# Reading the interface between a minibinder and ribonuclease VapC

The target was ribonuclease VapC from Microbacteriaceae, and the starting design was a 64-residue helical minibinder. All structures and binding effects here were computed; no binder was made or tested.

Target sequence: MGVIYLDSCVVIHAVEDDGPIGQGMRQRLADLGDEQAAISSLVKLECLVGPLRSGDLALADHYRRAFEQFALVEVGDAQYIRAAELRARHGIKTPDALHLAAAQGAGCRQLWTADSRLAAVSHGLAVDLLQAAEKTPDDRL

Starting design: MSEAARKNRILRLMFAIGELAFRLKRAKSPEEEDAIIEEMRKLAKDNPRLRELVSRIIEERRRQ

Predicted starting complex, target first:
């Protein structure tokens, strides 16, 4: 049993995208079984910006209720220092570095993302769910 | 069922309700609205917190 960290784009697609990408994200999440889904406060921040900007209070409430079901992992001082190291080494943006640092610090089995650049620098920890779906020799029909 | 599995099941239902909420925004007839609302209620029937979520979505729709 492990912990699966979800970055913000995965959660946003799962909640807001009623097309094929959202369906794929929701299916992947439905297959978690006994693995624990986790987020950080950064994920909460990034998910809520859009609904709050647009005044969509029902959507903001939907996110807040969904957040209660995730485990919370820390983004404290140690994660910020680690994120600085990741940025210095790989040139990734601060939110991505913080997501990766949070998943590393909590010992997550995987970090799920839709960002191929983050997956590429993570030494196998981060999985790009869009790229993984494309490479799966599954069906099409 | 483990605690993680229970939470994952609730998340699955919340995501399905979210998808239906976006489809409801695009509903073209009262009949389509009613069908979508019935699907939401069915998903939430066994969970009071999910019933609250669905009620809030319906209430917000009616205010618009």
């Amino acid at each position: 049993m492990g912990v699966i960290y979800l970055d913000s784009c995965v959660v946003i697609h799962a909640v807001e995208d009623d097309g094929p990408i959202g369906q794929g994200m929701r299916q992947r999440l439905a297959d978690l079984g006994d693995e624990q889904a986790a987020i950080s406060s950064l994920v909460k921040l990034e998910c809520l910006v859009g609904p709050l900007r647009s005044g969509d209070l029902a959507l903001a409430d939907h996110y807040r209720r969904a957040f209660e079901q995730f485990a919370l992992v820390e983004v404290g001082d140690a994660q910020y220092i680690r994120a600085a190291e990741l940025r210095a080494r790989h040139g990734i943006k601060t939110p991505d570095a913080l997501h990766l640092a949070a998943a590393q610090g909590a010992g997550c089995r995987q970090l799920w993302t839709a960002d191929s650049r983050l997956a590429a620098v993570s030494h196998g920890l981060a999985v790009d769910l869009l790229q993984a779906a494309e490479k799966t020799p599954d069906d099409r029909l | 069922m483990s605690e993680a599995a229970r939470k994952n099941r609730i998340l699955r239902l919340m995501f399905a309700i979210g998808e239906l909420a976006f489809r409801l925004k695009r509903a073209k007839s009262p009949e389509e609205e009613d069908a979508i609302i019935e699907e939401m209620r069915k998903l939430a029937k066994d969970n009071p917190r999910l019933r609250e979520l669905v009620s809030r979505i319906i209430e917000e729709r009616r205010r618009q």

The binder's first helix lay across a partly nonpolar patch, where its Leu11 and Phe15 met target residues including Leu29 and Phe70. Further along, binder Glu19 formed a salt bridge with target Arg26. The binder's third helix faced the target helix carrying Asp61, His62, Arg65 and Glu68.

## 1. Ala4→Val and Gly18→Ile

In the binder's first helix, Ala4 rested against target Gln36, while Gly18 grazed target Val15 and His62. The mutant outperformed the starting design in silico and became the running best. Val4 kept the Gln36 contact, and Ile18 brushed target Ala14, Val15 and Arg26. Added nonpolar bulk may have improved the fit, though either mutation could have been responsible.

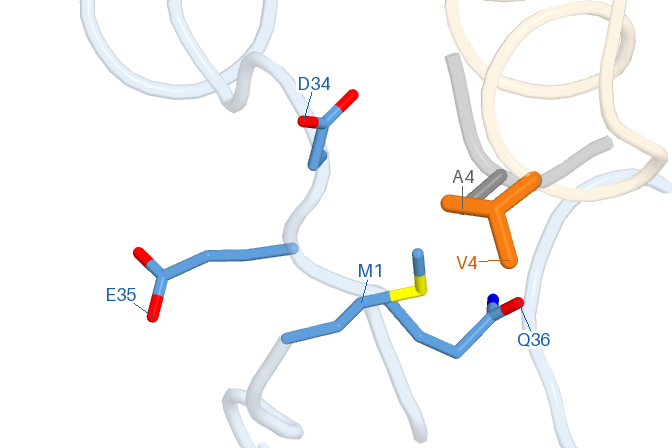
Ala4→Val beside target Gln36, with the old side chain gray, the new one orange and target residues blue. Throughout, dashed lines are the polar contacts of just the one model drawn; the text counts only contacts that most of the models share.

## 2. Phe15→Trp and Arg56→Thr

Binder Phe15 lay against target Ala14, Arg26 and Leu29, and third-helix Arg56 against target Ala58 and Asp61. Predicted binding was essentially unchanged, so neither mutation was kept. Trp15 also reached target Val15, Ala30 and Phe70, while Thr56 moved to target His62. Broader contact brought no net gain.

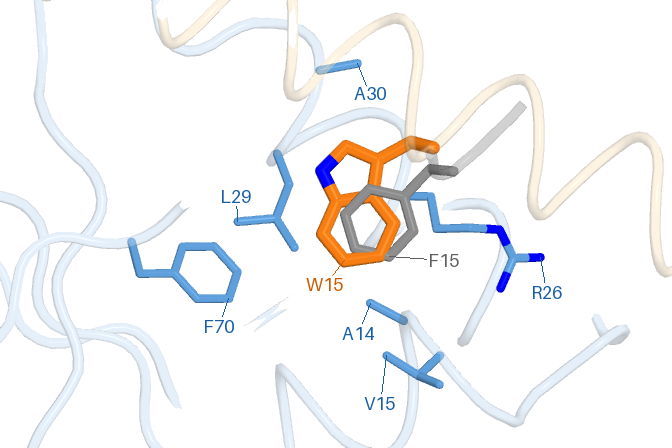
Phe15→Trp among target Ala14, Val15, Arg26, Leu29, Ala30 and Phe70.

## 3. Phe22→Ser and Arg49→Leu

Binder Phe22 covered target Glu16, Asp17, Asp18 and Arg26. Binder Arg49 formed a salt bridge with target Glu68, while lying against the like-charged target Arg65. This mutant was predicted to bind far worse. Ser22 hydrogen-bonded to Asp18 but left its neighbors uncovered, and Leu49 hardly reached the target. Losing both a broad ring and a polar partner for Glu68 plausibly explained the drop.

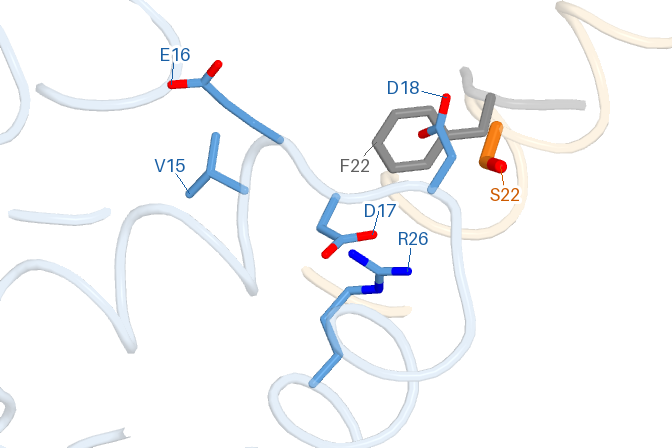
Phe22→Ser near target Glu16, Asp17, Asp18 and Arg26.

## 4. Val4→Thr and Arg12→Gln

Binder Val4 touched target Gln36, and binder Arg12 leaned on target Ala30. The pair was predicted to destabilize the complex. Both contacts survived, Thr4 also reached target Met1, and Gln12 hydrogen-bonded to the Ala30 backbone, so the contacts offered no explanation.

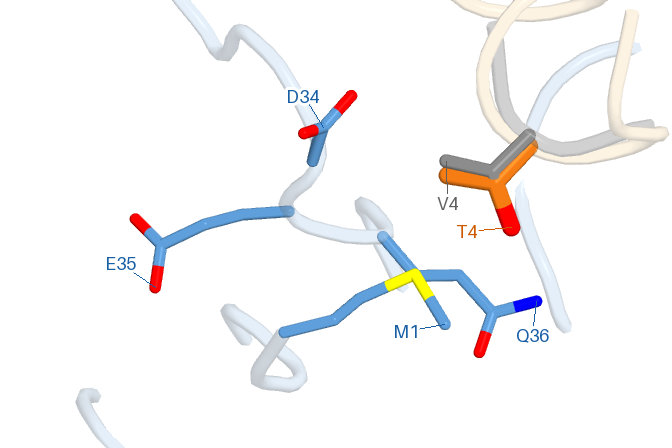
Val4→Thr beside target Met1 and Gln36.

## 5. Val4→Tyr and Arg49→Glu

These mutations replaced the binder's valine at target Gln36 and reversed its charge opposite target Glu68. Predicted binding was sharply reduced. Tyr4 still met Gln36, but Glu49 set a negative charge near Glu68 where a salt bridge had been. Repulsion probably contributed, although the tyrosine may have shared the blame.

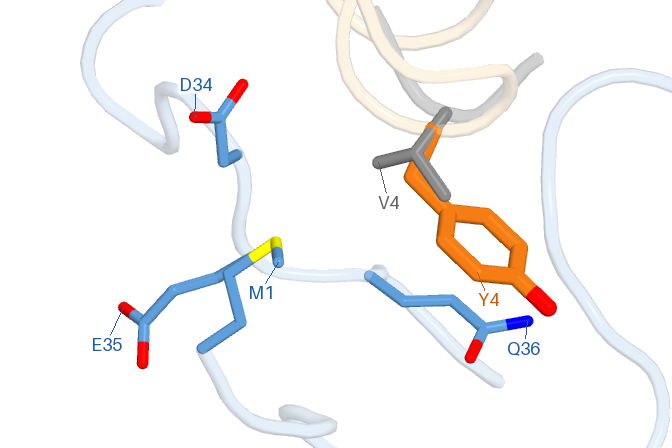
Val4→Tyr near target Asp34, Glu35 and Gln36.

## 6. Arg12→Trp and Leu53→Phe

Binder Arg12 sat against target Ala30, and third-helix Leu53 against target His62. The mutant underperformed in silico. Trp12 retained Ala30 and Phe53 added target Arg65, but binder Lys7, Arg49 and Ile57 lost packing contacts. The larger rings may have nudged their neighbors out of place.

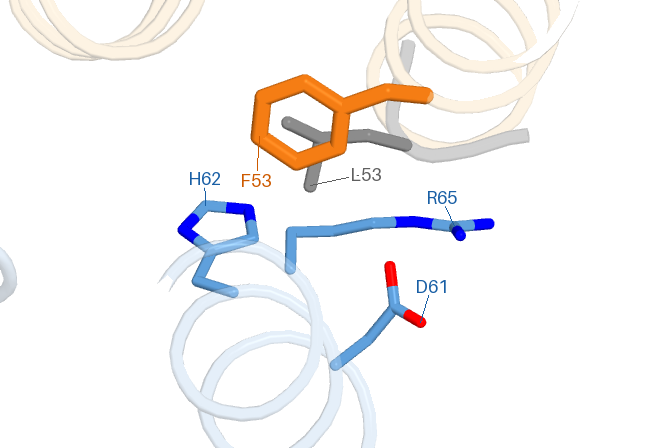
Leu53→Phe beside target Asp61, His62 and Arg65.

## 7. Glu19→Asp and Arg49→Asn

Both original binder residues made salt bridges, Glu19 with target Arg26 and Arg49 with target Glu68. Predicted binding held about level, and the running best stood. Asp19 preserved its bridge, whereas Asn49 only skimmed target Arg65 and Glu68. Relief from repulsion by Arg65 may have offset the lost bridge.

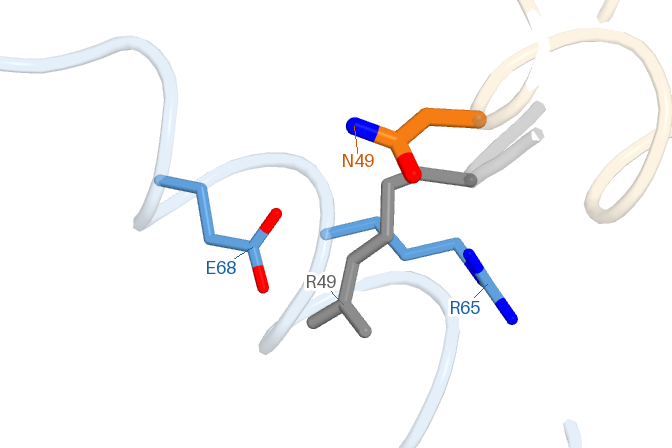
Arg49→Asn facing target Arg65 and Glu68.

## 8. Met14→Asn and Glu19→Trp

Binder Met14 lay across target Arg65 and Ala66, while binder Glu19 paired with target Arg26. The mutant was predicted to bind much worse and could not be placed reliably on the target. New contacts were therefore unreadable, but removing the charge that complemented Arg26 was one plausible cause.

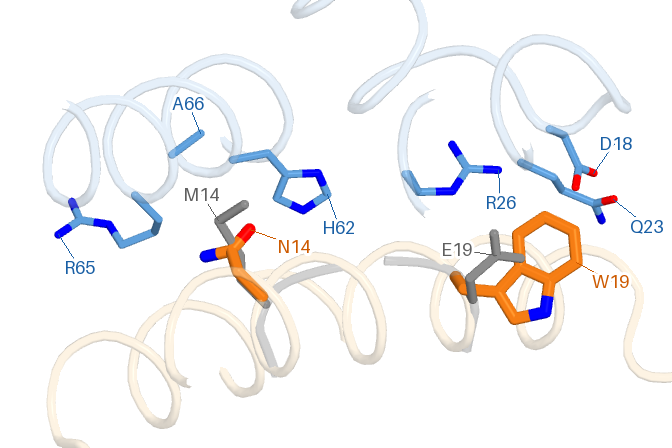
Glu19→Trp and Met14→Asn, overlaid on the earlier design's pose, near target Arg26, Arg65 and Ala66.

## 9. Arg12→Ile and Phe15→Gln

Binder Arg12 contacted target Ala30, next to the patch of target Ala14, Arg26 and Leu29 under binder Phe15. This combination underperformed badly in silico, and its binding position was uncertain. A polar amide may have suited that largely nonpolar surface poorly, though losing Arg12 could also have mattered.

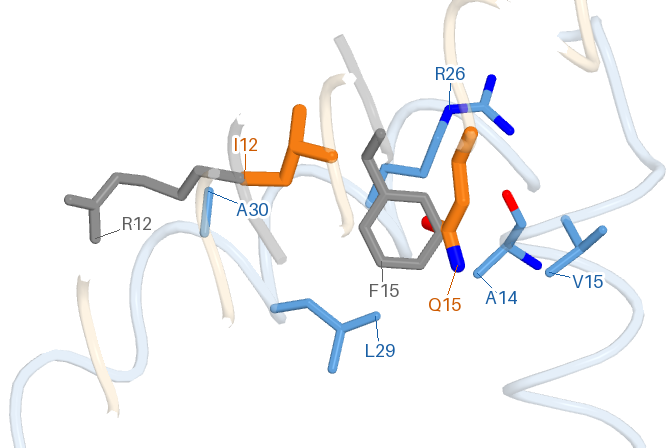
Phe15→Gln and Arg12→Ile with target Ala14, Arg26, Leu29 and Ala30.

## 10. Leu11→Met and Phe15→Ala

Binder Leu11 touched target Gln69 and Phe70, one helical turn from Phe15 on target Ala14, Arg26 and Leu29. Predicted binding was reduced. Met11 kept Phe70 and reached target Leu29 and Leu32, but Ala15 scarcely met Arg26. A lone methyl group was perhaps too small for that space.

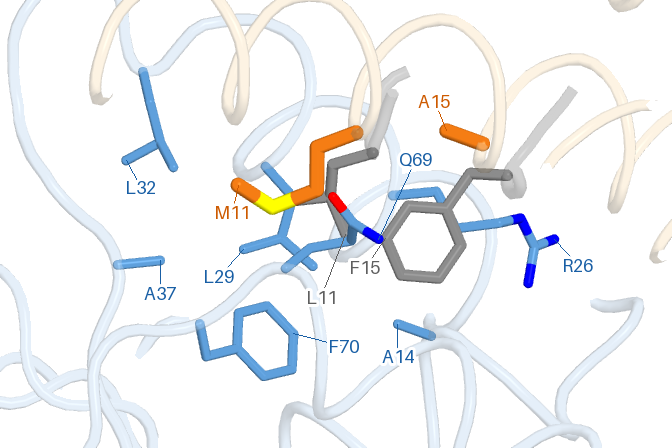
Leu11→Met and Phe15→Ala near target Arg26, Leu29, Leu32 and Phe70.

## 11. Val4→Lys and Arg12→Phe

The binder residues replaced here rested on target Gln36 and Ala30, respectively. The changes were predicted to destabilize the complex severely, and no dependable binding arrangement emerged. The cause was unclear, although every mutant that altered Val4 or Arg12 had so far fared poorly.

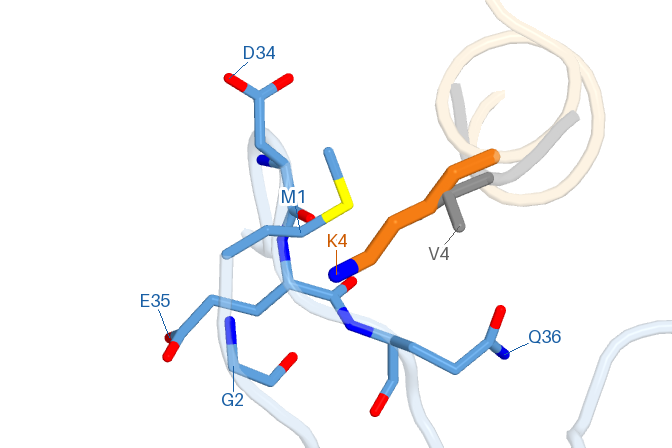
Val4→Lys, overlaid on the earlier design's pose, near target Asp34, Glu35 and Gln36.

## 12. Lys7→Leu and Met14→Ile

Binder Lys7 lay along target Gln69, and binder Met14 along target Arg65 and Ala66. The mutant performed about as well as the running best in silico and was not adopted. Leu7 kept Gln69, while Ile14 met Arg65 and Gln69. Aliphatic side chains apparently could supply comparable packing here.

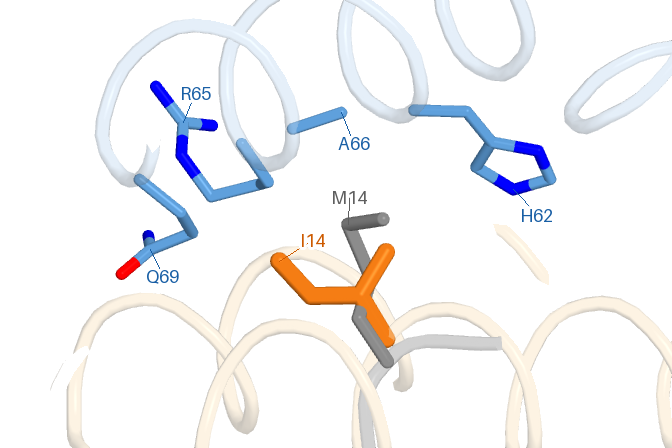
Met14→Ile beside target Arg65, Ala66 and Gln69.

## 13. Ile10→Leu and Phe15→Tyr

Binder Ile10 touched target Gln69, and binder Phe15 touched target Ala14, Arg26 and Leu29. Predicted binding fell steeply. Both replacements kept the same partners, although binder Lys7 and Met14 lost some packing. Burying the tyrosine hydroxyl may have been costly, but the contacts did not settle the matter.

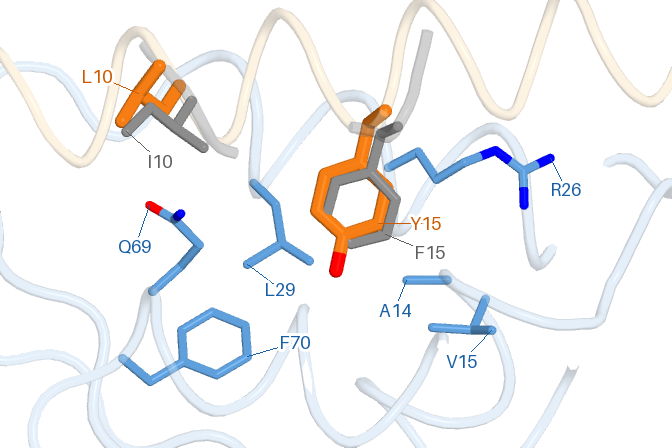
Phe15→Tyr and Ile10→Leu with target Ala14, Arg26, Leu29 and Gln69.

## 14. Phe15→Val and Arg49→Asn

Binder Phe15 covered target Ala14, Arg26 and Leu29, while binder Arg49 lay between target Arg65 and Glu68. Together the mutations were predicted to stabilize the complex, and both entered the running best.

Val15 touched only target Arg26, but binder Leu11 now reached Leu29 and binder Ile18 settled against Arg26. Asn49 hydrogen-bonded to both Arg65 and Glu68, as a neutral amide can by both accepting and donating. Because Asn49 had brought no net gain in mutant 7, the benefit may have depended on repacking around Val15.

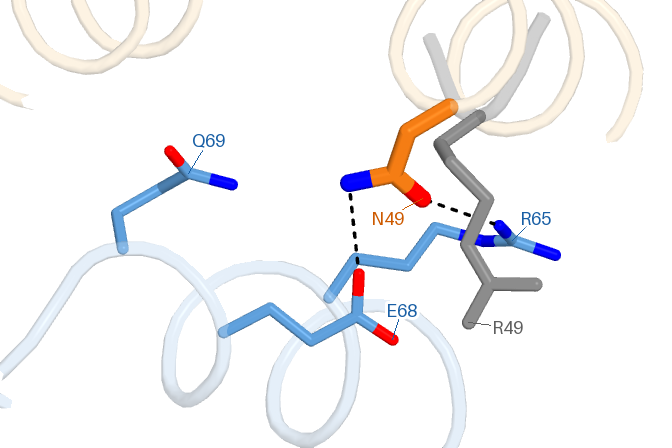
Arg49→Asn among target Arg65, Glu68 and Gln69.

## 15. Lys7→Ala and Arg26→Gln

Binder Lys7 now only brushed target Glu68, Gln69 and Phe70, and the binder's own Arg26 formed a salt bridge with target Asp18. Predicted binding was roughly unchanged, and the running best stayed. Ala7 made no lasting contact and Gln26 merely grazed Asp18, suggesting that these peripheral charges contributed little.

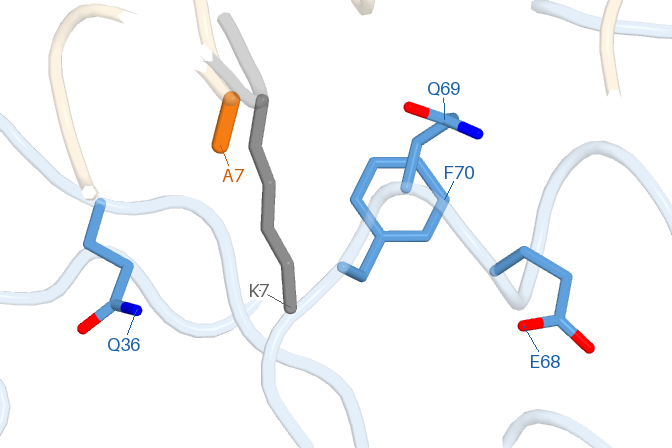
Lys7→Ala near target Glu68, Gln69 and Phe70.

## 16. Val4→Tyr and Asn49→Tyr

Binder Val4 met target Gln36, and binder Asn49 hydrogen-bonded to target Arg65 and Glu68. The mutant was predicted to bind worse. Tyr4 added target Met1, while Tyr49 hydrogen-bonded to target His62 and spread over target Arg65, Ala66 and Gln69. That coverage may not have repaid the loss of the amide's bonds and of packing by binder Asn8, Leu11 and Met14.

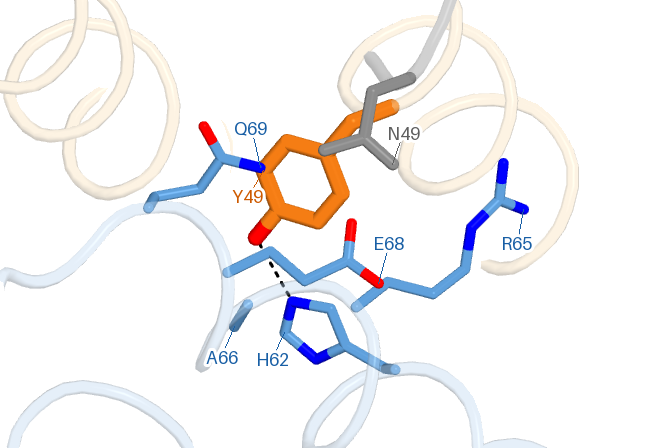
Asn49→Tyr among target His62, Arg65, Ala66, Glu68 and Gln69.

## 17. Leu11→Asn and Glu19→Ala

Binder Leu11 nestled against target Leu29 and Phe70, and binder Glu19 held its salt bridge to target Arg26. The mutant greatly underperformed in silico, with no trustworthy placement on the target. It removed a hydrophobic anchor and a charge pair at once, and either loss could have been decisive.

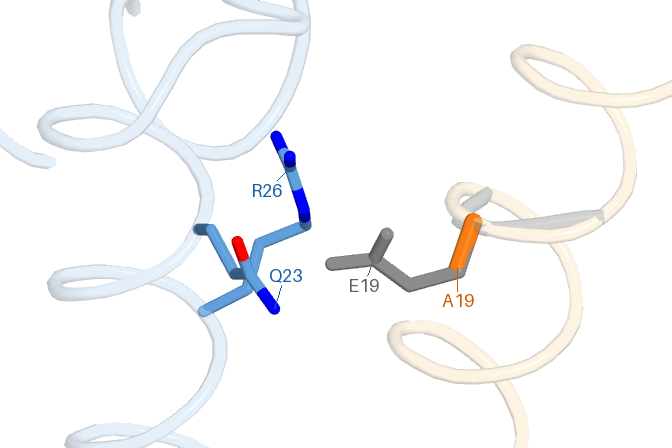
Glu19→Ala, overlaid on the earlier design's pose, near target Gln23 and Arg26.

## 18. Leu53→Met and Ile58→Val

In the binder's third helix, Leu53 touched target His62, whereas Ile58 had no persistent target contact. Predicted binding was improved, and both mutations were kept. Met53 lay against target Arg65, perhaps because its flexible chain could follow the arginine's aliphatic stem. Val58 stayed off the target, though an indirect contribution remained possible.

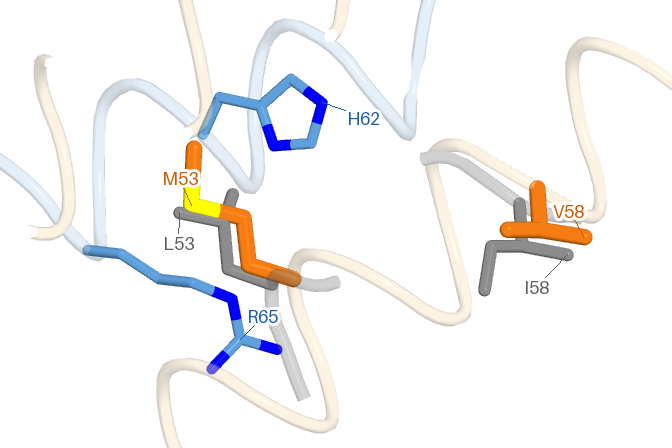
Leu53→Met and Ile58→Val, shown with target His62 and Arg65.

## The final design

Mutant 18 was the best overall, carrying Ala4→Val, Phe15→Val, Gly18→Ile, Arg49→Asn, Leu53→Met and Ile58→Val. It was predicted to bind far better than the starting design, with a confidently modelled interface.

Final design: MSEVARKNRILRLMVAIIELAFRLKRAKSPEEEDAIIEEMRKLAKDNPNLREMVSRIVEERRRQ

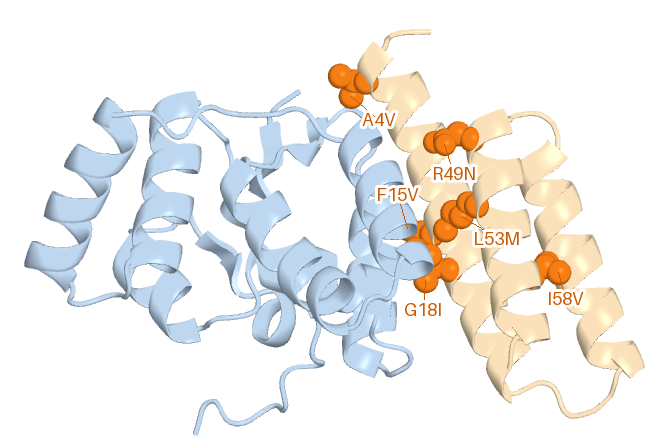
The final complex, with the target pale blue, the binder pale orange and side chains that differ from the start as orange spheres.

## What the predictions favored

Since mutations came in pairs, these preferences were inferences. On the binder's first helix, the predictions favored nonpolar side chains: Leu11 against target Leu29 and Phe70, methionine or isoleucine at 14 against target Arg65, and Val15 and Ile18 against target Arg26. They also favored an acid at 19 to pair with that arginine, Phe22 over target residues 16–18, Val4 at target Gln36 and Arg12 at target Ala30. Binder Asn8 hydrogen-bonded to the backbone of target Gly33 and Glu35 but was never varied.

On the third helix, the predictions favored a small neutral amide at 49, bridging target Arg65 and Glu68, and a flexible methionine at 53.

They argued against removing the acid at binder position 19, placing glutamate, leucine or tyrosine at 49, or using glutamine, tyrosine or alanine at 15. Larger rings often touched more of this target without improving predicted binding.